The binder covers an exposed helix of its target and reaches across the neighbouring loops and strands, a surface where hydrophobic patches lie among charged side chains. The target is a ribosomal protein N-acetylase, an acetyltransferase from Hyphomicrobiales.

Target sequence: MSIELRDASLSDLAGCHRCLDDVAREGRWLSRLGAPPLERYTAFVAGLREANAPQVVAVDREVVGWCDIAPDASPVRAHVGSLGMGLIASHRGQGLGQRLLTLALERARQRGLERIELSVLHDNAPARALYERLGFQIEGRRRRDWKRDGLYRDSILMALDLGAG

Starting design, a 91-residue minibinder: SEEQFETAKKTFRIMRKYGVKASALHKVVEKYADKTPKEIAELAKKEKNPEIKRALKALLEVKKFLGGAEAVRKAMSRFEGVDDYNAFFRV

Co-folded model of the target and the binder:
Amino acid sequence: MSIELRDASLSDLAGCHRCLDDVAREGRWLSRLGAPPLERYTAFVAGLREANAPQVVAVDREVVGWCDIAPDASPVRAHVGSLGMGLIASHRGQGLGQRLLTLALERARQRGLERIELSVLHDNAPARALYERLGFQIEGRRRRDWKRDGLYRDSILMALDLGAG
Amino acid sequence: SEEQFETAKKTFRIMRKYGVKASALHKVVEKYADKTPKEIAELAKKEKNPEIKRALKALLEVKKFLGGAEAVRKAMSRFEGVDDYNAFFRV
């Protein structure tokens, strides 16, 4: 019954891909309606590992959630990380997201990142509440950033200042 | 595969060396992978946009590592959309 939180290993690649696919296929939380093809996701993971980027997983016999923080490639933004995370539906609403995000942010501090940024749909109240609890602050709103089935949704831009390293 | 993963790692190492995003490198590969290294070097000298200039230099090193245009395009097809990975969620 214990859920393990840890750094991802290469053996987690397929499980993380499945989690991403599950969340994306809900059609509510991600800009994609399914995970990218496995070979493209593999390249993304290779990039995270080459950059020594934080990548953490939540495991309940199988991978049930992820959080990664991809350092920006631009030299003038090397102190910035872009955050992505998700949990499969069965594991939401239990405080697991906060535990996962907390571990990822600890890794980001260890990695020397100074600023973590993300975007979140305006109507994703649970995610916005989580990010606010962890100290993220709103920096902007992109109106009608998403359009699906004739309905528009805005994106909220948020960031967390980890301080100079 | 293990070979594909290691190729991706080397390609990202090159991108980090020159400070370029995968999308920028992908764009120059699309336009210029068939050019000779000499031609790409001349394009880089003339390029005024610093990010594109760095991407052209990265392309030179990727071609040195992978060889011909077909190999370069095949390797880079794996990075399509990688910069646009948007994970957000409900927790």

All structures and binding effects described here come from computation, not experiment. Changed residues always belong to the binder, and the partners they touch belong to the target.

The first mutant is K9R+Y85F+F89L. Lys9, in the binder's first helix, touches Ala46; in its sixth helix, Tyr85 meets Phe44, and Phe89 meets Gly84 and Met85. The changes are predicted to be tolerated, without gain, and the starting design stays. Arg9 pairs with Glu50 and both new hydrophobic residues find more partners, so added contacts alone need not improve a design.

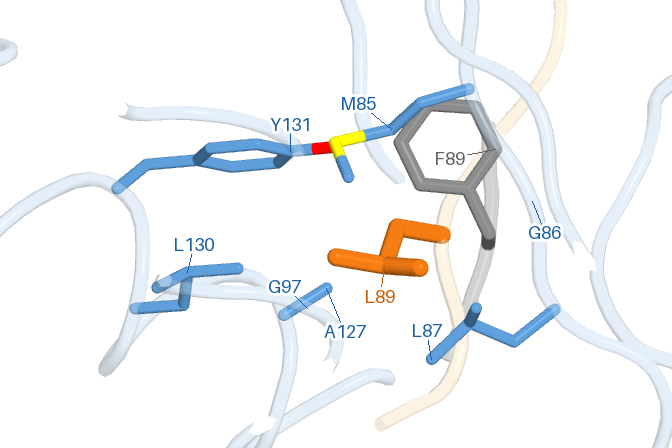
F89L near Met85, Leu87 and Leu130, with the old side chain gray, the new one orange and target residues blue. Throughout, dashed lines are the polar contacts of just the one model drawn; some don't hold up in repeat predictions, and the text doesn't count them.

In K9I+R78K+A87K, Lys9 starts against Ala46, Arg78 in the fifth helix against Glu39, and Ala87 at the edge of Leu30. Predicted affinity rises, making this the best design so far. Ile9 lies across Ala46 and Glu50, Lys78 keeps Glu39, and Lys87 approaches the like-charged Arg142. Better packing along the target helix may be responsible, though no change is isolated.

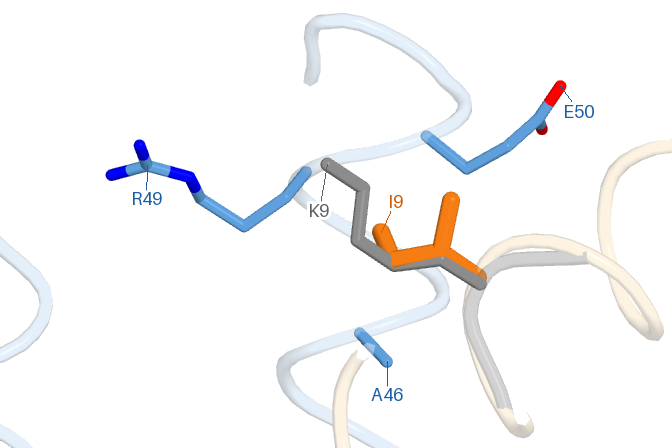
K9I beside target Ala46, Arg49 and Glu50.

F79M+N86R replaces Phe79, which rests on Ala43, and Asn86, which touches Phe44, Leu83 and Gly84 and hydrogen-bonds to the Ser82 backbone. The predicted effect is positive, and both changes are kept. Met79 stays on Ala43, while Arg86 bonds to Ser82 and forms a salt bridge with Asp68. A long cationic side chain plausibly suits this acidic spot on the strands.

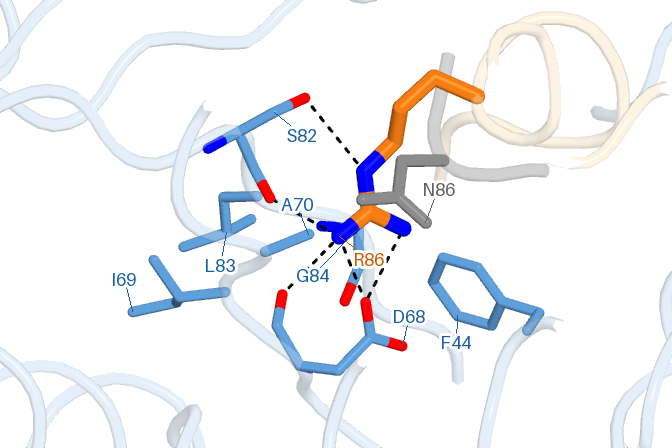
N86R with target Asp68, Ser82 and Leu83.

K78A+E80I+F89A alters Lys78, now only grazing the target helix, Glu80, salt-bridged to Arg40, and Phe89, now against Leu20. Predicted affinity falls, and the mutant is set aside. The binder shifts, with Ala78 on Glu39, Ala89 on Met85 and Ile80 scarcely reaching Arg40. Losing a charge pair and an aromatic ring may both contribute.

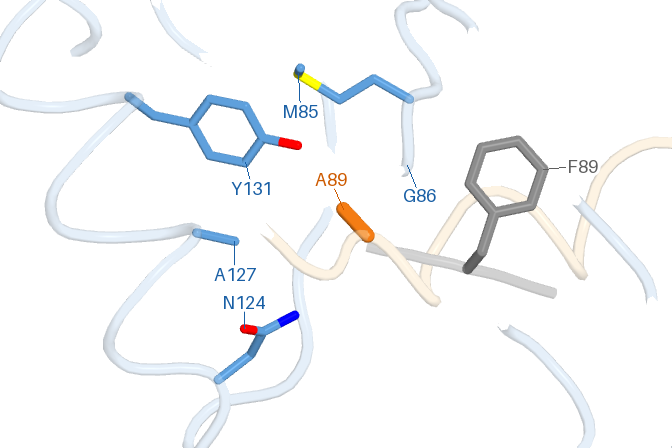
F89A near target Met85 and Asn124, with the old binder overlaid on the new pose.

In A8L+R90Q, Ala8 hardly reaches Ala46, whereas Arg90 pairs with Asp145 and leans on Trp146. The combination is predicted to boost binding and is carried forward. Leu8 spans Thr42, Ala43 and Ala46, and Gln90 hydrogen-bonds to Ser119. Leucine may fill space above these small helix residues, helping to offset the lost salt bridge.

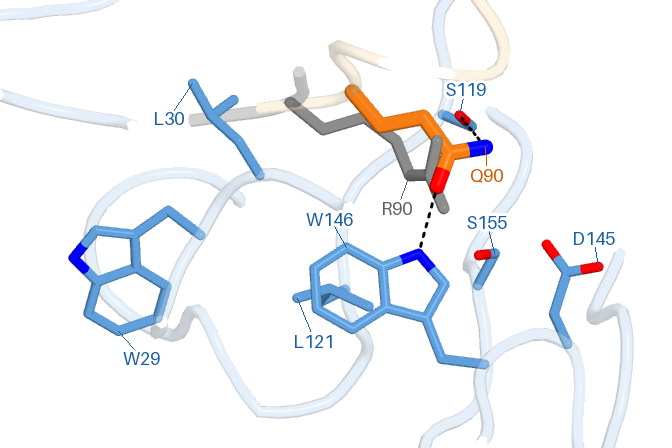
R90Q among target Ser119, Asp145 and Trp146.

Y85I+V91N exchanges Tyr85, lying on Tyr41 and Phe44, and the terminal Val91, lying on Leu30 and Met85. Predicted affinity is about level, so neither change is adopted. Ile85 contacts Pro36, Arg40 and Phe44, while Asn91 just brushes Ala127. The Phe44 patch seems to accept aliphatic and aromatic partners alike.

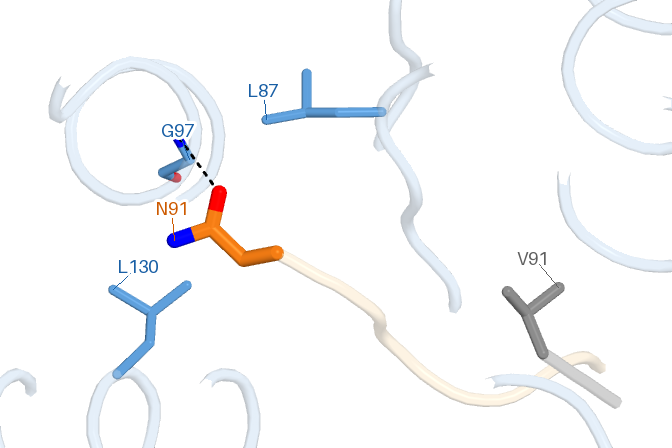
V91N near target Leu87 and Leu130, with the old binder overlaid on the new pose.

F5L+I9M+Y85R involves both ends of the binder. Phe5 covers Leu10, Thr42, Val45, Ala46 and Arg49; Ile9 touches Ala46, Arg49 and Glu50; Tyr85 touches Tyr41 and Phe44. The mutant is predicted to be advantageous and becomes the best design so far. Leu5 and Met9 retain most of the old partners. In a shifted pose, Arg85 takes over Asp68 and Ser82, and the binder's Arg86 turns to Asp145, despite nearby target Arg142. Engaging both aspartates may explain the gain.

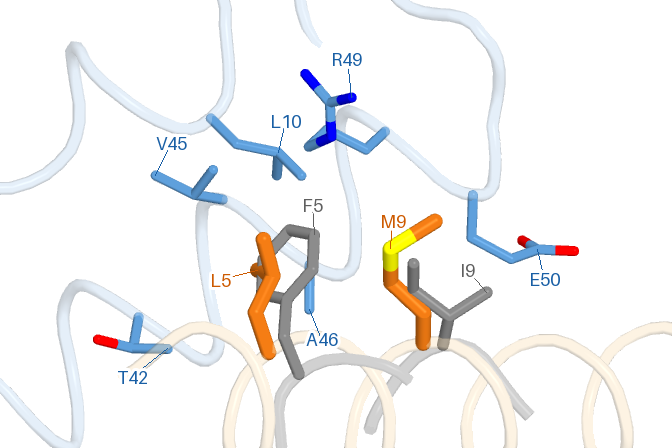
F5L+I9M against target Leu10, Val45, Ala46 and Arg49.

E80Q+V91W changes Glu80, whose backbone bonds to Arg40, and Val91, which skims Arg32. The predicted effect is negative, and the pair is dropped. Gln80 preserves the bond and Trp91 settles on Arg32, but binder Gln90 loses its packing against Ser31. The cost could lie in removing negative charge near Arg40 or in crowding the terminus.

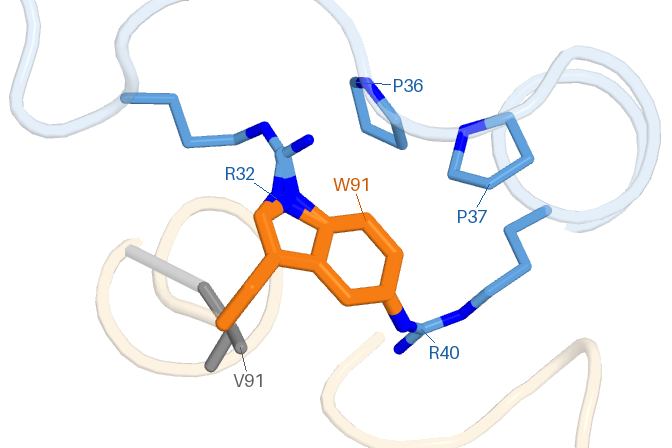
V91W beside target Arg32, Pro36 and Arg40.

L5F+R85I replaces Leu5, on Leu10 and the exposed helix, and Arg85, on Asp68 and Ser82. It is predicted to diminish binding and is not kept. Phe5 regains Arg49, Ile85 moves to Pro36 and Phe44, and binder Arg86 returns to Asp68 as the pose shifts. This reversal suggests that adjacent arginines serve better than one.

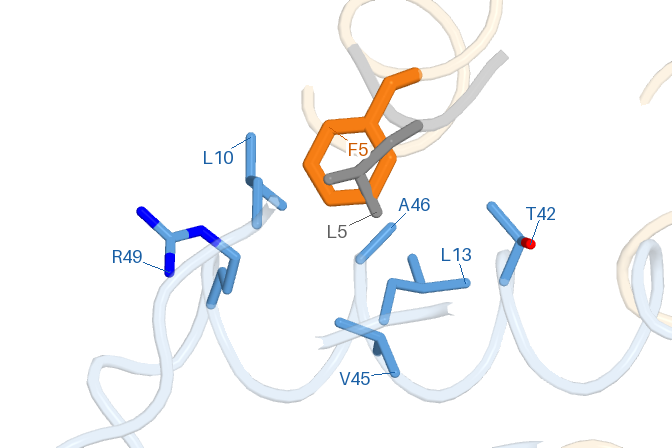
L5F with target Leu10, Val45 and Arg49.

In R13Q+R16K+F88T, both arginines originally touch Glu50, Arg16 through a salt bridge, and Phe88 sits on Pro36, Arg40 and Phe44. Predicted affinity falls sharply, and the mutant is discarded. No reliable pose emerges, so weakened charge pairing and lost aromatic packing are only possible causes.

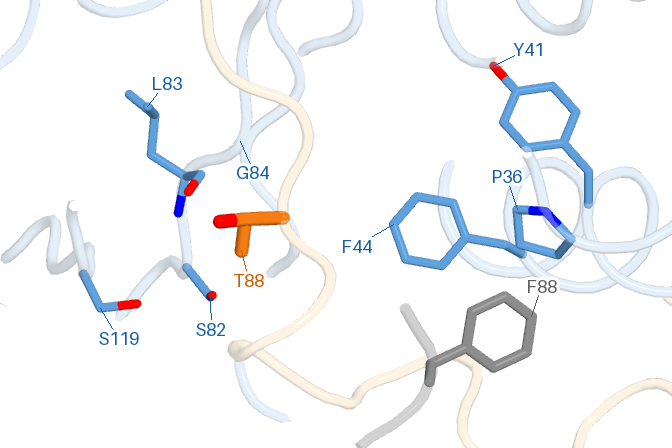
F88T near target Pro36 and Phe44, with the mutant placed on the earlier pose.

R86L+F89M+Q90K alters Arg86, paired with Asp145; Phe89, against Leu20, Pro36 and Phe44; and Gln90, against Ser31. The set is predicted to be severely damaging and is rejected. The binder moves, leaving Leu86 without a lasting partner, Met89 on Phe44, Trp66 and Gly84, and Lys90 largely detached. The sixth helix has probably lost both polar and hydrophobic anchors.

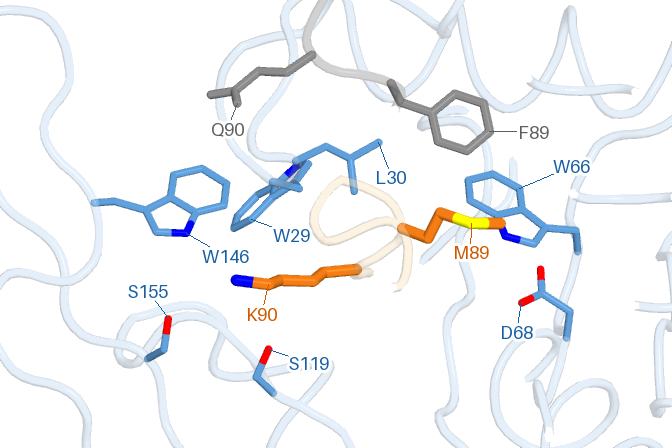
F89M+Q90K near target Trp29, Trp66 and Ser119, with the old binder overlaid on the new pose.

R86S+F88T+V91F takes Arg86 from Asp145, Phe88 from the Pro36 and Phe44 patch, and Val91 from the fringe of Arg32. The predicted effect is strongly negative, and nothing is retained. In the altered pose, Ser86 and Thr88 make little contact. Phe91 finds Met85, Ala127 and Leu130, apparently a poor exchange for the salt bridge and the Phe88 ring.

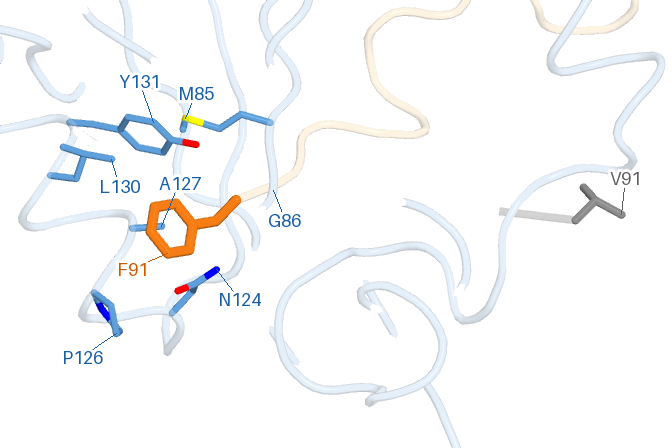
V91F by target Met85, Ala127 and Leu130, with the old binder overlaid on the new pose.

F12Y+R85P+R86L changes Phe12, which lies over Ala46, Gly47 and Glu50, and the arginines paired with Asp68 and Asp145. Predicted affinity falls steeply, and the best design so far stands. The complex cannot be modelled with confidence. Both salt bridges are forfeited and proline may disturb the helix, so the tyrosine cannot be judged separately.

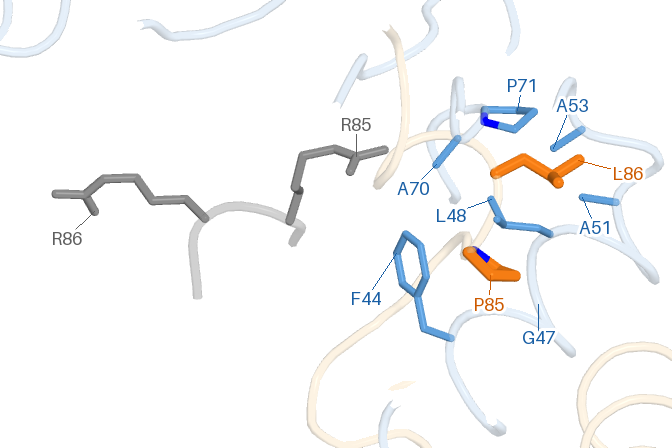
R85P+R86L with target Phe44, Ala70 and Pro71, with the mutant placed on the earlier pose.

In R16Y+Q90S, Arg16 begins paired with Glu50 and Gln90 in contact with Ser31. These changes are predicted to diminish binding greatly and are left behind. Tyr16 touches Glu50, Ala51 and Ala73, Ser90 bonds to Ser31, and binder Arg13 takes up the Glu50 salt bridge. Binder Leu5 and Leu8 leave Thr42, but the contacts hardly explain so large a loss.

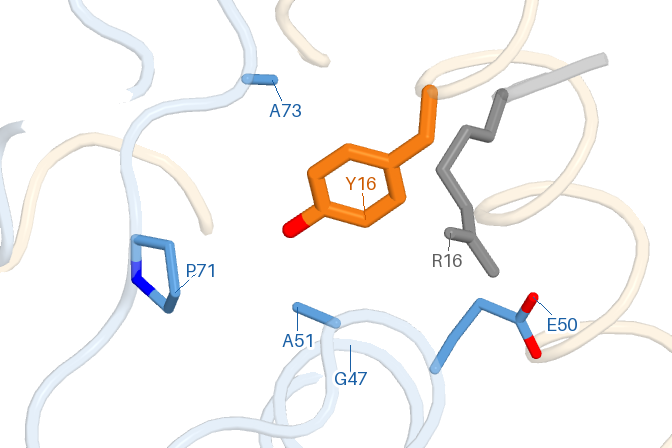
R16Y beside target Glu50, Ala51 and Ala73.

M9L+R85Y+F89Y replaces Met9 on Ala46 and Arg49, Arg85 on Asp68 and Ser82, and Phe89 on Leu20, Pro36 and Phe44. The mutant is predicted to be highly damaging and is not adopted. Leu9 keeps only Ala46, Tyr85 turns to Tyr41 and Phe44, and Tyr89 bonds to the Gly34 backbone. The pose shifts and the first helix sheds contacts, which probably compounds the loss of Arg85.

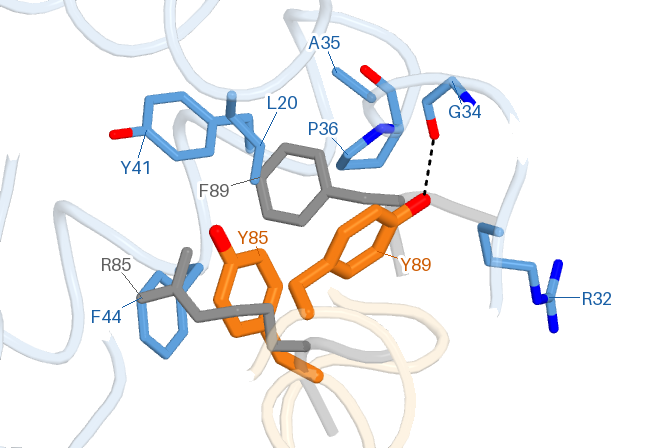
F89Y+R85Y near target Leu20, Gly34 and Phe44, with the old binder overlaid on the new pose.

F12N+K21L alters Phe12, over Ala46, Gly47 and Glu50, and the loop residue Lys21, against Ala73 and Ser74. A large fall in predicted affinity rules the pair out. No dependable pose is found, but small, polar asparagine would be expected to cover the flat surface at Gly47 poorly.

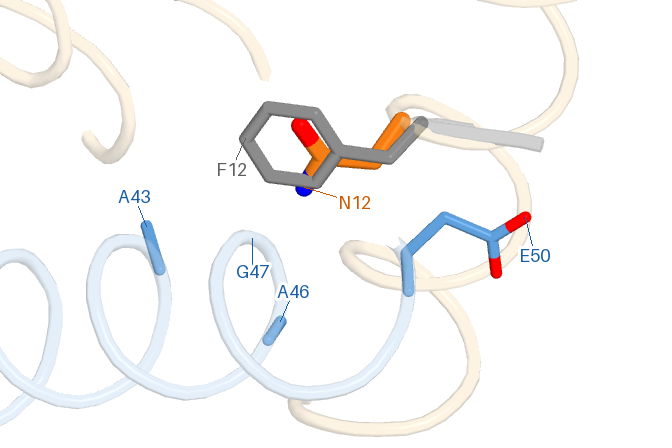
F12N with target Ala46, Gly47 and Glu50.

F12S+E80Y changes the same Phe12 over Gly47, along with Glu80 and its backbone link to Arg40. The predicted effect is strongly negative, and neither change is kept. Tyr80 preserves that link, while Ser12 touches only Glu50 and binder Arg16 loses its salt bridge. The ring may therefore help to seat the whole first helix.

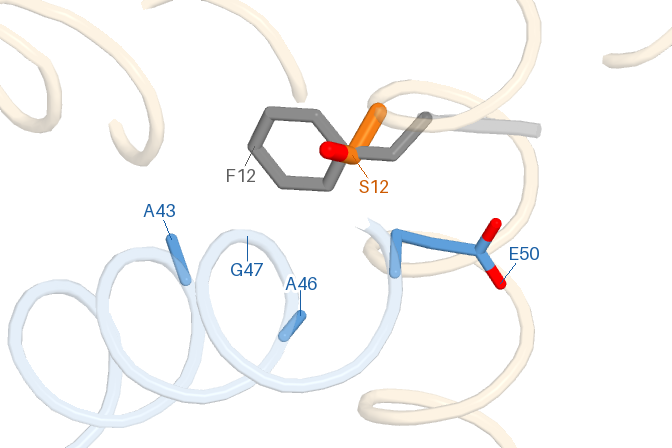
F12S with target Ala43, Ala46, Gly47 and Glu50.

R13L+K21G+V91A replaces Arg13 on Glu50, Lys21 on Ala73 and Ser74, and Val91, which scarcely meets Arg32. It is predicted to diminish binding drastically and is discarded. Without a trustworthy pose the cause is uncertain, although lost positive charge near Glu50 and a looser loop are candidates.

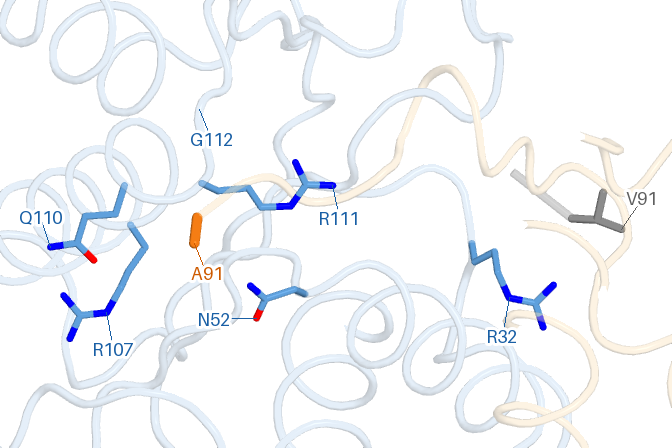
V91A with target Arg32, Asn52 and Arg111, with the mutant placed on the earlier pose.

The best design overall is the one reached with F5L+I9M+Y85R. It differs from the start by F5L+A8L+K9M+R78K+F79M+Y85R+N86R+A87K+R90Q, is predicted to bind far better, and has a confidently modelled interface.

Final sequence: SEEQLETLMKTFRIMRKYGVKASALHKVVEKYADKTPKEIAELAKKEKNPEIKRALKALLEVKKFLGGAEAVRKAMSKMEGVDDRRKFFQV

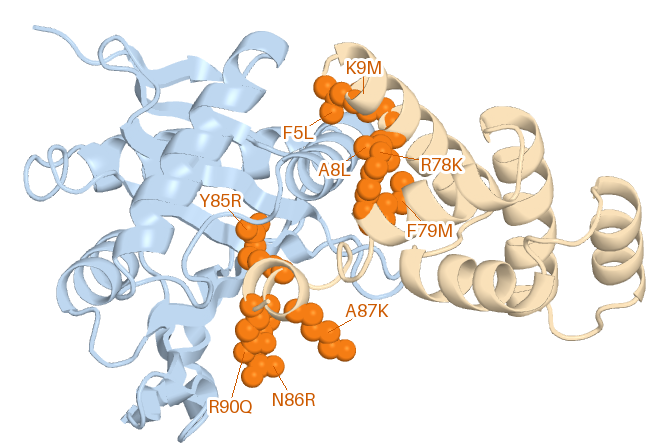
The final complex, with the target pale blue, the binder pale orange and side chains that differ from the start as orange spheres.

Along the target's exposed helix, the predictions favor aliphatic side chains at binder positions 5, 8 and 9, phenylalanine at 12 over Gly47, and arginines at 13 and 16 beside Glu50. At the binder's other end, they favor arginines at 85 and 86 for Asp68 and Asp145, phenylalanines at 88 and 89 for the Pro36 and Phe44 patch, and glutamine at 90 against Ser31. Binder Lys21 and Glu80 also appear worth keeping. Because the changes came in groups, each preference is an inference. The predictions disfavor shrinking the aromatic anchors, neutralizing the interface arginines, or relying on a bulky terminal residue to make up the difference.